Notebook: a helical minibinder against an ArsR-type HTH domain

The target was a bacterial HTH arsR-type domain-containing protein, of which the chain used here may be a single domain. Proteins of the ArsR family are typically DNA-binding transcriptional repressors that respond to metal ions. The binder was a minibinder of 83 residues. Everything below, structures and binding outcomes alike, was calculated by computer; nothing was measured at the bench.

Target sequence: MSLVSDDQLERAASIFRAAGDVSRLKLLHRLSDGEWCVTELAEAAGVGLSTVSQQLRLLRAERIVARRRAGKHIFYSLADAHVSDLIHSAIEHAAEPHSHDRHDDTDGA

Starting binder sequence: SPPRMTEEELEARLREAREDYEQDFRDFPDVYGDYLRRRRAAAGGTDEAEAEAELARERRRYRRDEDRFYRRFVREERARHAQ

A model of the two together, with the target as the first chain:
């Protein structure tokens, strides 16, 4: 059984750093629904074109999203099922209640 | 040695990113023109001369912002490769 290389771990860390921003997570969440053109993403985010473009290029550089040109449109999608599962799991986990984290109202002081 | 991106692979990756950026800038009016006109019309702006002026301003802004982003991207990729 081979171990995970340091290089592989560094690449994974880069993916988490690129996705670990609320604005970028909003884009990734919308892309979980399918392929969207860049102008639709800008409209939905309510920000300028260069802001969305820069976020998408950063995500593409880490291969988190894929880009496809079709005529006048530039489309983005999540790169693969691994990315889709990662984003879905992170958002689903964040929605879980605190109930399994035991909390004691008694002060131990 | 462990598998790492070679210098040739790094340079090809940087060149590809540059080519994509340059193409998007060339195609800016075609890709974003209709969107910018729709957005302006929704806000009540119908002056054709102002619509053309806005397109030109947004294209210049896009180039400045993307040039800055590309320089940062190259710097960061080279630093990661050197590690």
């Amino acid at each position: 059984m081979s171990l995970v290389s340091d290089d592989q771990l560094e690449r994974a860390a880069s993916i988490f750093r690129a996705a670990g921003d609320v604005s970028r997570l909003k884009l990734l969440h919308r892309l979980s629904d399918g392929e969207w053109c860049v102008t639709e993403l800008a409209e939905a985010a309510g920000v300028g074109l260069s802001t969305v473009s820069q976020q998408l290029r950063l995500l593409r550089a880490e291969r988190i999203v894929a880009r496809r040109r079709a005529g006048k449109h530039i489309f983005y999608s999540l790169a693969d099922a691994h990315v889709s599962d990662l984003i879905h799991s992170a958002i689903e986990h964040a929605a879980e209640p605190h109930s399994h984290d035991r909390h004691d109202d008694t002060d131990g002081a | 040695s462990p598998p790492r991106m070679t210098e040739e692979e790094l340079e090809a990756r940087l060149r590809e990113a540059r080519e994509d950026y340059e193409q998007d800038f060339r195609d800016f009016p075609d890709v974003y023109g209709d969107y910018l006109r729709r957005r302006r019309a929704a806000a009540g702006g119908t002056d054709e001369a102002e619509a053309e002026a806005e397109l030109a301003r947004e294209r210049r802004r896009y180039r400045r912002d993307e040039d800055r982003f590309y320089r940062r991207f190259v710097r960061e990729e080279r630093a990661r490769h050197a590690q």

The site on the target was formed mostly by helices, with a strand region and loops at one side. It was strongly basic: R57 and R60 in a helix, R63 and K72 in loops, and R67 and R69 in strands. Beside this lay a less charged region with V38, T39, L49, S50, S53 and L58, and acidic E43 and E62 were also within reach. The starting binder met the site with two helices. In its first helix, D20, D24, D27 and D34 formed salt bridges with target arginines and K72, while V31, Y32, Y35 and L36 packed nearby. In its second helix, Y62, D65, E66, F69 and F73 met target residues between S50 and A61. This was the first working design.

Variant 1: E16→R. What this substitution did, basically, was leave the predicted binding about as it was. E16, in the binder's first helix, had no steady partner on the target. R16 came close to the target's R63, a like charge. The binder also settled in a somewhat different pose: its R13 moved from the neighbourhood of R63 to a salt bridge with E62, and Q23 gained a hydrogen bond to R60, while D24 lost its bridge to R69 and E66 its packing on R57. The level result may reflect gains and losses that offset each other. E16 stayed in the working design.

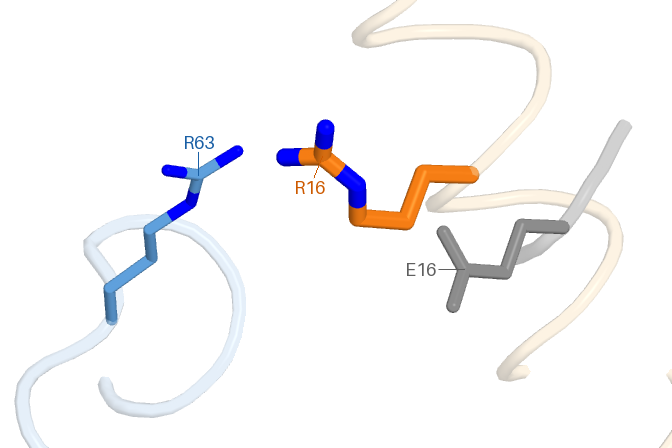
Close-up of E16→R, with the old side chain in gray, the new one in orange and the target's R63 in blue. Here and below, any dashes link polar atoms that lie close in one sampled model; the text counts only contacts that most of the models share.

Variant 2: Y35→K. Carrying this substitution, the binder was predicted to attach to the target with about equal firmness. Y35, in the first helix, packed on the target's T39, A42, E43 and L49. K35 kept T39 and E43, and added a salt bridge with E43, but gave up A42 and L49. Elsewhere, the binder's E16 picked up bridges to R60 and R63, while D24 lost its bridge to R69 and V31 its packing on I74. A plausible reading is that lysine's charge, well matched to E43, made up for the lost aromatic contact. The tyrosine was kept.

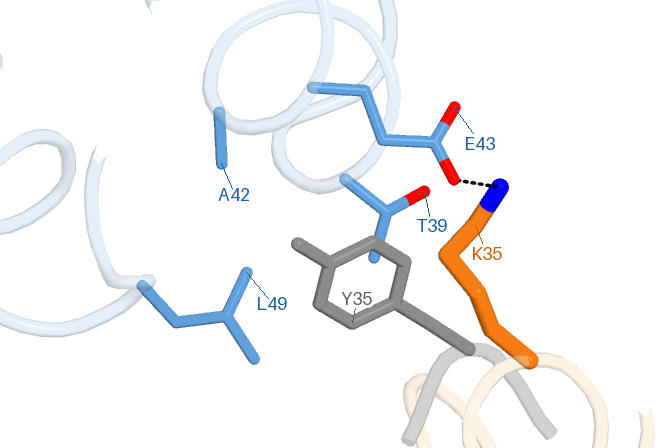
Close-up of Y35→K, with the target's T39, A42, E43 and L49.

Variant 3: D24→T. Checked in silico; it looked like a binder downgrade, and a large one. D24, in the middle of the first helix, formed salt bridges with three target arginines, R57, R67 and R69. T24 had only a marginal contact with S53. In the second helix, E66 and F69 also lost their packing on R57. Threonine carries no charge, so the likely cost was the loss of an acid facing a cluster of arginines. D24 stayed.

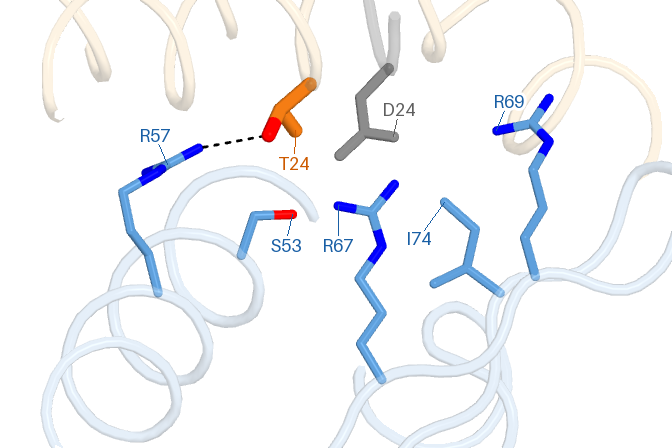
Close-up of D24→T, with the target's S53, R57, R67, R69 and I74.

Variant 4: A17→F. What this substitution did, basically, was boost the predicted binding by a large margin. A17, in the first helix, had no steady contact with the target. F17 packed on R57 and A61. Around it, the binder's R13 formed a salt bridge with E62 in place of its approach to R63, and D20 gained bridges to R57 and R67. E66 and F69 lost their packing on R57, so the gain came despite some losses in the second helix. The inferred reason is size: a large aromatic side chain covered target surface that alanine could not reach. F17 was carried forward, and the working design became the start plus A17→F.

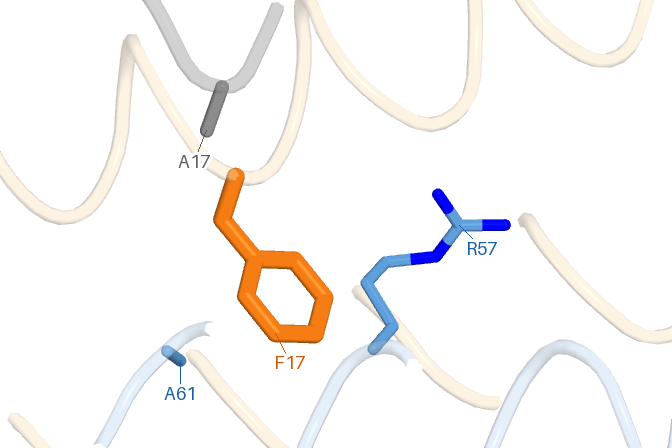
Close-up of A17→F, with the target's R57 and A61.

Variant 5: Y32→H/Y62→F/F73→W. Carrying these three substitutions, the binder was predicted to attach about as firmly as the working design. In the first helix, H32 packed on the same target residues as Y32 had: V38, T39 and L49. In the second helix, Y62 had packed on L49, S50 and S53 and hydrogen-bonded to S53 and R57; F62 kept only the packing on S50 and S53. W73 packed on L58, as F73 had. The level result suggests that the hydrogen bonds lost at position 62 were not decisive in this setting, though a gain elsewhere in the trio could have hidden a cost. None of the three was carried forward.

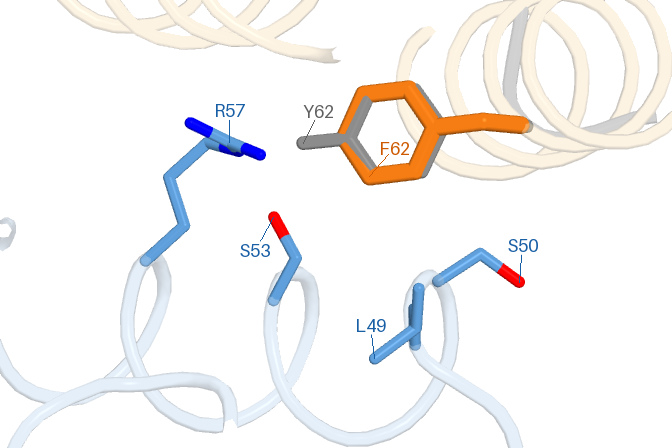
Close-up of Y62→F, with the target's L49, S50, S53 and R57.

Variant 6: P3→G/Y32→H/R61→Q. Checked in silico; the set looked like a binder downgrade. In the N-terminal loop, P3 had only grazed the target's D7, and G3 made equally slight contact with D7 and E10. H32 kept V38 and L49 but lost T39. Position 61, in the second helix, had no steady contact before or after. The binder's Y62 and E66 both lost hydrogen bonds to S53. With three edits made together, the contacts could not show which one was responsible, and the working design was unchanged.

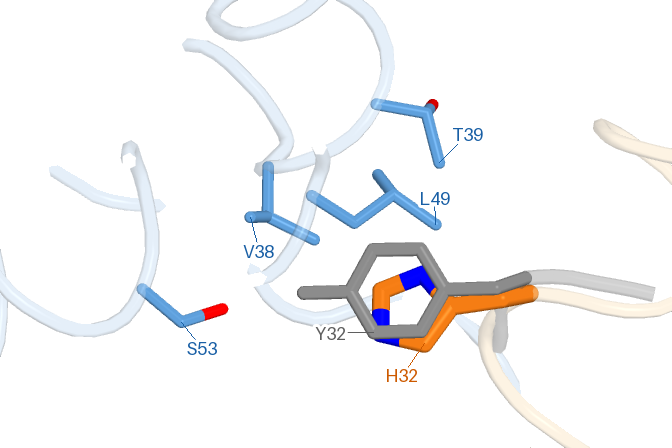
Close-up of Y32→H, with the target's V38, T39, L49 and S53.

Variant 7: P3→G. What this substitution did, basically, was leave the predicted binding about as it was. Tested alone, G3 brushed D7 as lightly as P3 had. The one other recorded change was the loss of a hydrogen bond from the binder's R13 to the backbone of A61. A position with so little contact probably had little to lose. It also made P3→G an unlikely sole cause of the previous variant's decline. The proline stayed.

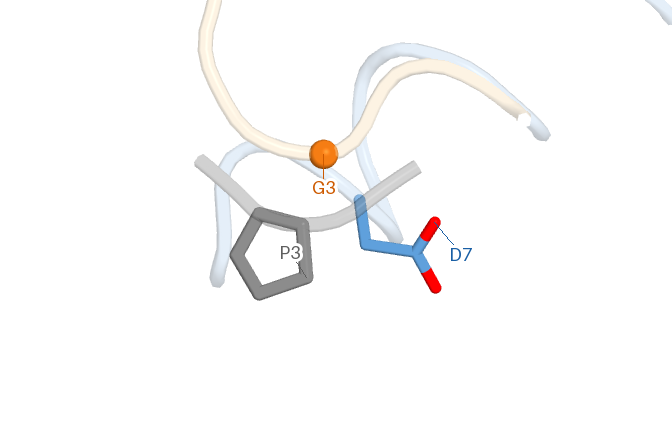
Close-up of P3→G, with the target's D7.

Variant 8: D65→H. Carrying this substitution, the binder was predicted to attach less firmly. D65, in the second helix, hydrogen-bonded to the target's S50, packed on it, and made a backbone hydrogen bond to Q54. H65 kept all three contacts. R13 again lost its hydrogen bond to the backbone of A61, but the same loss had accompanied P3→G without a drop. The contacts therefore did not explain the result; one possibility is that losing aspartate's negative charge mattered near so basic a surface. D65 stayed.

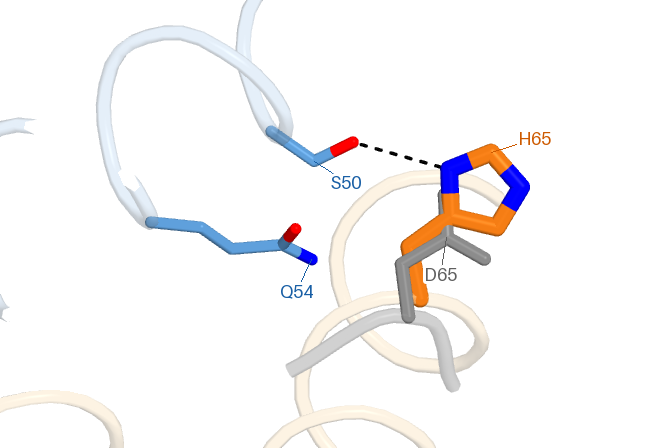
Close-up of D65→H, with the target's S50 and Q54.

Variant 9: P3→G/D30→E/D65→E. Checked in silico; the set looked like a wash. G3 remained a marginal contact. In the first helix, D30 had barely reached K72, whereas E30 packed on it and formed a salt bridge with R69. E65 lost the side-chain hydrogen bond to S50 but kept its packing there and the backbone hydrogen bond to Q54. Its neighbour E66 exchanged a hydrogen bond to S53 for one to S50. Glutamate preserved the negative charge at position 65, which is consistent with the level result, but the other two edits prevent a firm reading. The working design did not change.

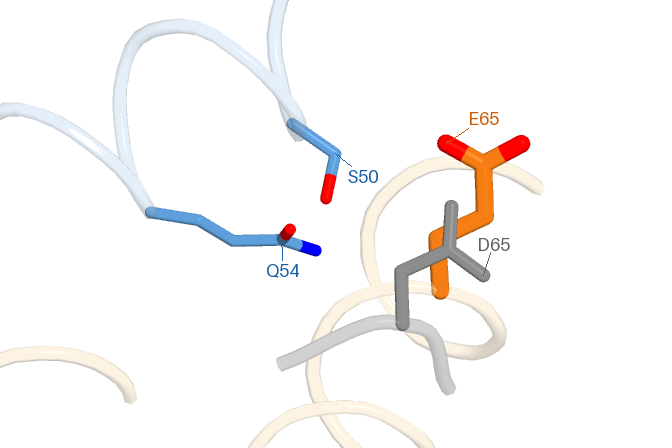
Close-up of D65→E, with the target's S50 and Q54.

Variant 10: D24→N. What this substitution did, basically, was reduce the predicted binding by a large margin. In the working design, D24 held salt bridges with the target's R57 and R67. N24, nearly the same size, made hydrogen bonds to S53 and R67 instead, and no other contact change was recorded. Asparagine is polar but neutral, so the drop points to the negative charge, rather than size or hydrogen bonding alone, as what this position needed. That also fits the earlier loss with threonine. D24 stayed.

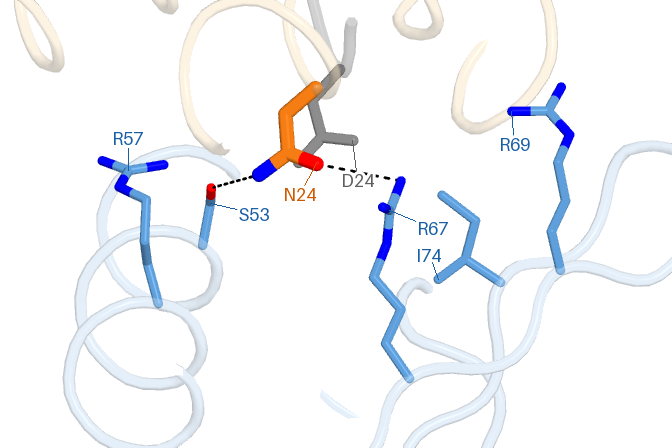
Close-up of D24→N, with the target's S53, R57, R67, R69 and I74.

Variant 11: D30→E/F69→Y/R80→M. Carrying these substitutions, the binder was predicted to attach with about equal firmness. E30 again bridged to R69 and packed on K72. In the second helix, F69 had packed on Q54 and L58; Y69 packed on S50, T51 and Q54 and added a hydrogen bond to T51, but left L58. R80 had sat close to the target's R17, a like charge, and M80 touched it only lightly. Elsewhere, Y32 gained a hydrogen bond to S53, while Y35 lost its packing on L49 and Y21 its packing on R57. These mixed changes may have balanced out, and the edits could not be judged separately. None was kept.

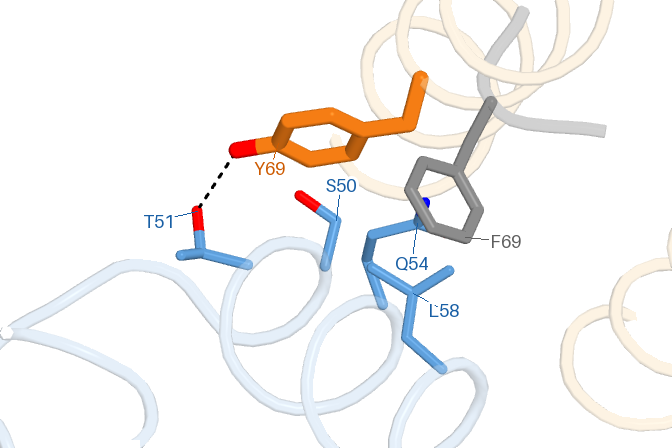
Close-up of F69→Y, with the target's S50, T51, Q54 and L58.

Variant 12: D30→E. Checked in silico; on its own, this too looked like a wash. The longer acid made the same new contacts as before, a salt bridge with R69 and packing on K72. The binder's R13 lost its hydrogen bond to the backbone of A61. Both side chains carry the same charge, which may be why the change counted for little, even with a bridge added. D30 stayed.

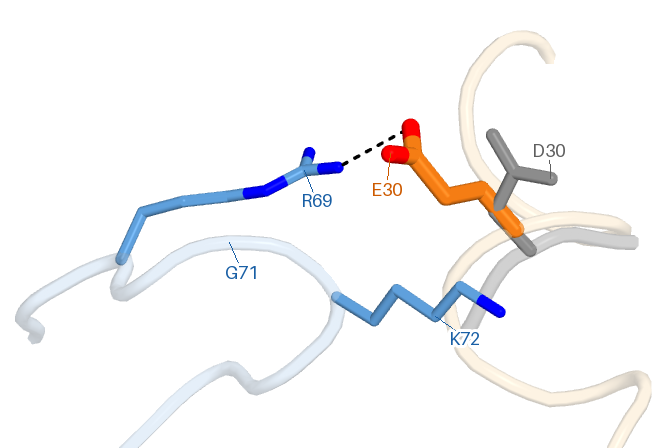
Close-up of D30→E, with the target's R69, G71 and K72.

Variant 13: Q23→D. What this substitution did, basically, was reduce the predicted binding. Q23, next to D24 in the first helix, had no steady contact. D23 formed salt bridges with the target's R67 and R69, and E16 gained one with R60. Against that, D20 lost its bridge to R57, Y21 its packing on R57 and Y62 its packing on L49, while the binder's R26 came close to R69, a like charge. The new bridges apparently did not repay the contacts disturbed around them. Q23 stayed.

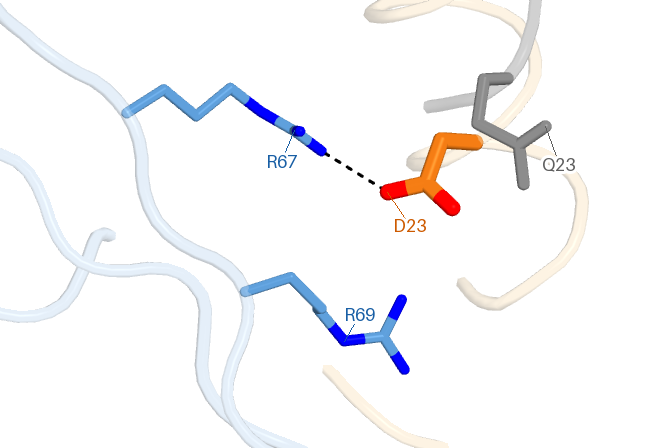
Close-up of Q23→D, with the target's R67 and R69.

Variant 14: D24→K. Carrying this substitution, the binder was predicted to attach far less firmly. D24 had bridged to R57 and R67. With K24, the modelling could not settle on a trustworthy placement of the binder, so there were no new contacts to interpret. Lysine reversed the charge opposite a group of arginines, and repulsion is the likely reason. Threonine, asparagine and lysine had now all brought large predicted losses here. D24 stayed.

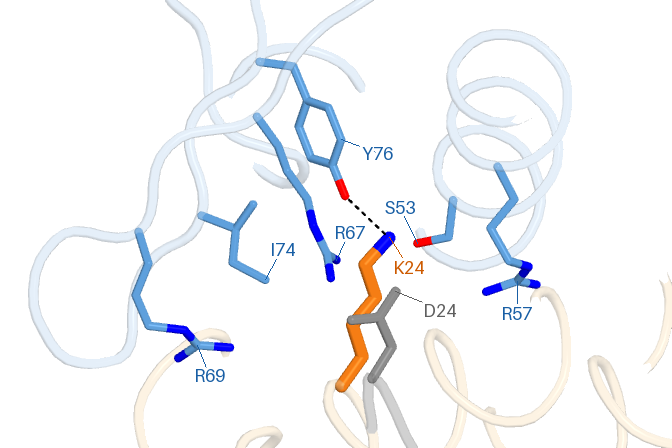
Close-up of D24→K, with the target's S53, R57, R67, R69, I74 and Y76.

Variant 15: Y21→K/Y62→F/E66→Q. Checked in silico; the set looked like a binder upgrade. In the first helix, K21 packed on the target's R57, as Y21 had. In the second, F62 kept S50 and S53 but lost L49 and the hydrogen bonds to S53 and R57. E66 had bridged to R57 and hydrogen-bonded to S53; Q66 instead hydrogen-bonded to R57, to S50 and to the backbone of S50. Elsewhere, D24 gained a hydrogen bond to S53 and D27 a bridge to R67, while D20 lost its bridge to R67. The improvement belonged to the set, since no variant separated its parts. All three were carried forward alongside F17.

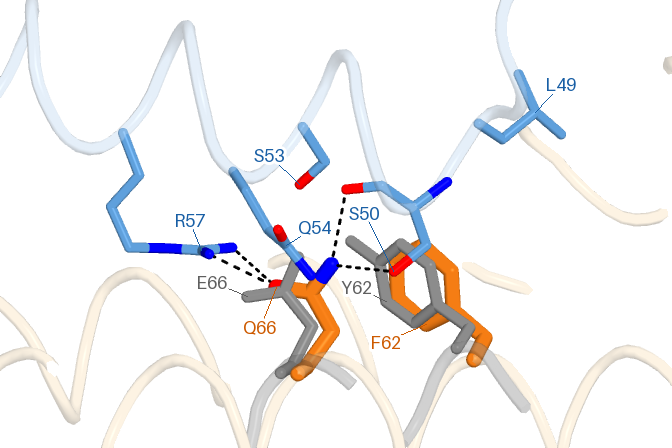
Close-up of Y62→F and E66→Q, with the target's L49, S50, S53, Q54 and R57.

Variant 16: D20→W. What this substitution did, basically, was boost the predicted binding. D20, in the first helix, had packed on the target's R57 and formed salt bridges with R57 and R60. W20 gave up those bridges and packed on R57, R60 and A61. Nearby, F17 added packing on Q54, F62 regained L49, and D65 gained a hydrogen bond to S50; Q66 lost its hydrogen bonds to S50. Tryptophan's broad aromatic surface probably covered the arginine side chains well enough to outweigh the lost charge. W20 joined the working design.

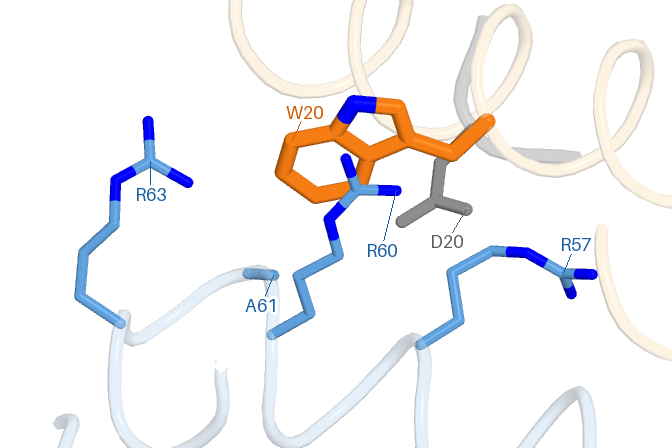
Close-up of D20→W, with the target's R57, R60, A61 and R63.

Variant 17: F73→L. Carrying this substitution, the binder was predicted to attach less firmly. F73, in the second helix, packed on the target's L58; L73 only grazed it. F17 also lost its packing on Q54 and L58, and K21 its packing on R57, although Q23 gained a hydrogen bond to R60. The smaller, non-aromatic side chain probably filled this spot less well. The level group that included F73→W, which kept the L58 contact, is consistent with that. F73 stayed.

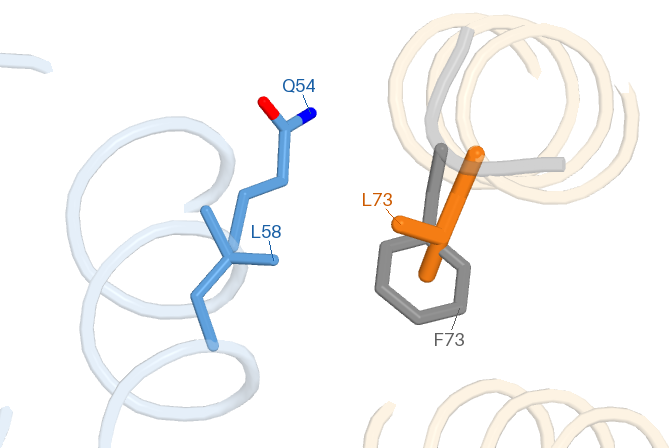
Close-up of F73→L, with the target's Q54 and L58.

Variant 18: R80→Q. Checked in silico; it looked like a wash. R80, late in the second helix, packed on the target's R17 despite the like charges. Q80 removed the charge conflict but kept only a slight contact, and P2 gained packing on D6. Relief from repulsion and loss of packing may have cancelled out. R80 stayed.

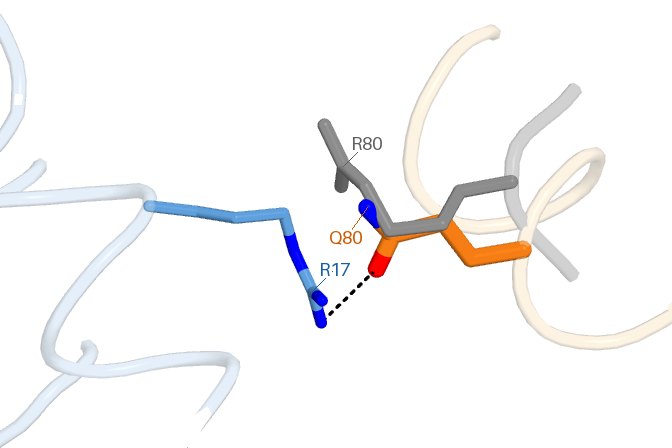
Close-up of R80→Q, with the target's R17.

Variant 19: L36→A. What this substitution did, basically, was reduce the predicted binding. L36, in the first helix, packed on the target's L49, and A36 had no steady contact. F17 also lost Q54, V31 lost K72 and Y32 lost V38, while D30 gained packing on K72. The simplest inference is that alanine was too small to keep the greasy contact with L49. L36 stayed.

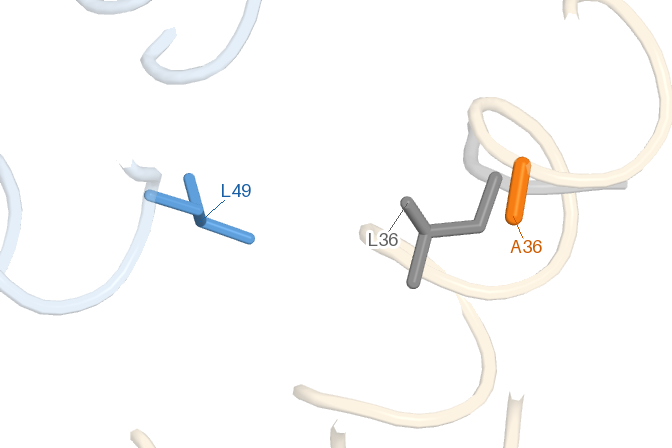
Close-up of L36→A, with the target's L49.

The best design overall was therefore the one reached with D20→W. It carried A17→F, D20→W, Y21→K, Y62→F and E66→Q, and its predicted binding was far better than that of the start.

Final binder sequence: SPPRMTEEELEARLREFREWKEQDFRDFPDVYGDYLRRRRAAAGGTDEAEAEAELARERRRFRRDQDRFYRRFVREERARHAQ

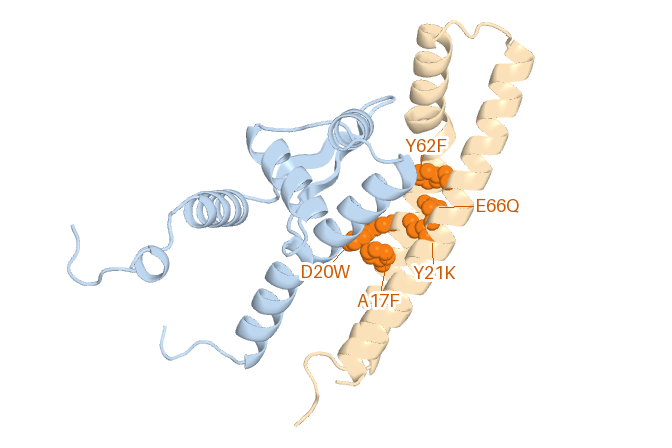
The whole final complex, with the target in pale blue, the binder in pale orange and the side chains that differ from the start as orange spheres.

Taken together, the predictions favor a binder that sets a few well-placed acids against this target's arginines and covers the surface beside them with large side chains. The clearest requirement was at position 24, where aspartate faced R57 and R67: neutral threonine and asparagine, and positive lysine, all brought large predicted losses. Acid was not better everywhere, however. Adding aspartate at 23 was unfavorable despite its new salt bridges, and replacing aspartate with tryptophan at 20 was favorable.

Positions 17 and 20 favored large aromatics, phenylalanine and tryptophan, lying on R57 and A61, with W20 also covering R60. Position 73 favored phenylalanine over leucine against L58, and position 36 favored leucine over alanine against L49. At position 65, aspartate was preferred to histidine; glutamate held level only as part of a group, so a need for negative charge there is likely but not isolated. The gain from K21, F62 and Q66 should be credited to the three together.

Other positions looked more tolerant. Lysine at 35, arginine at 16, glutamate at 30, glycine at 3 and glutamine at 80 each left the prediction about level, though the first two were tried only in the starting design. Histidine at 32 appeared in one level group and one poorer group, so its effect remains open. What the predictions advise against is neutralizing or reversing the charge at 24, trimming the side chains at 36 and 73, and adding an acid merely because an arginine is within reach.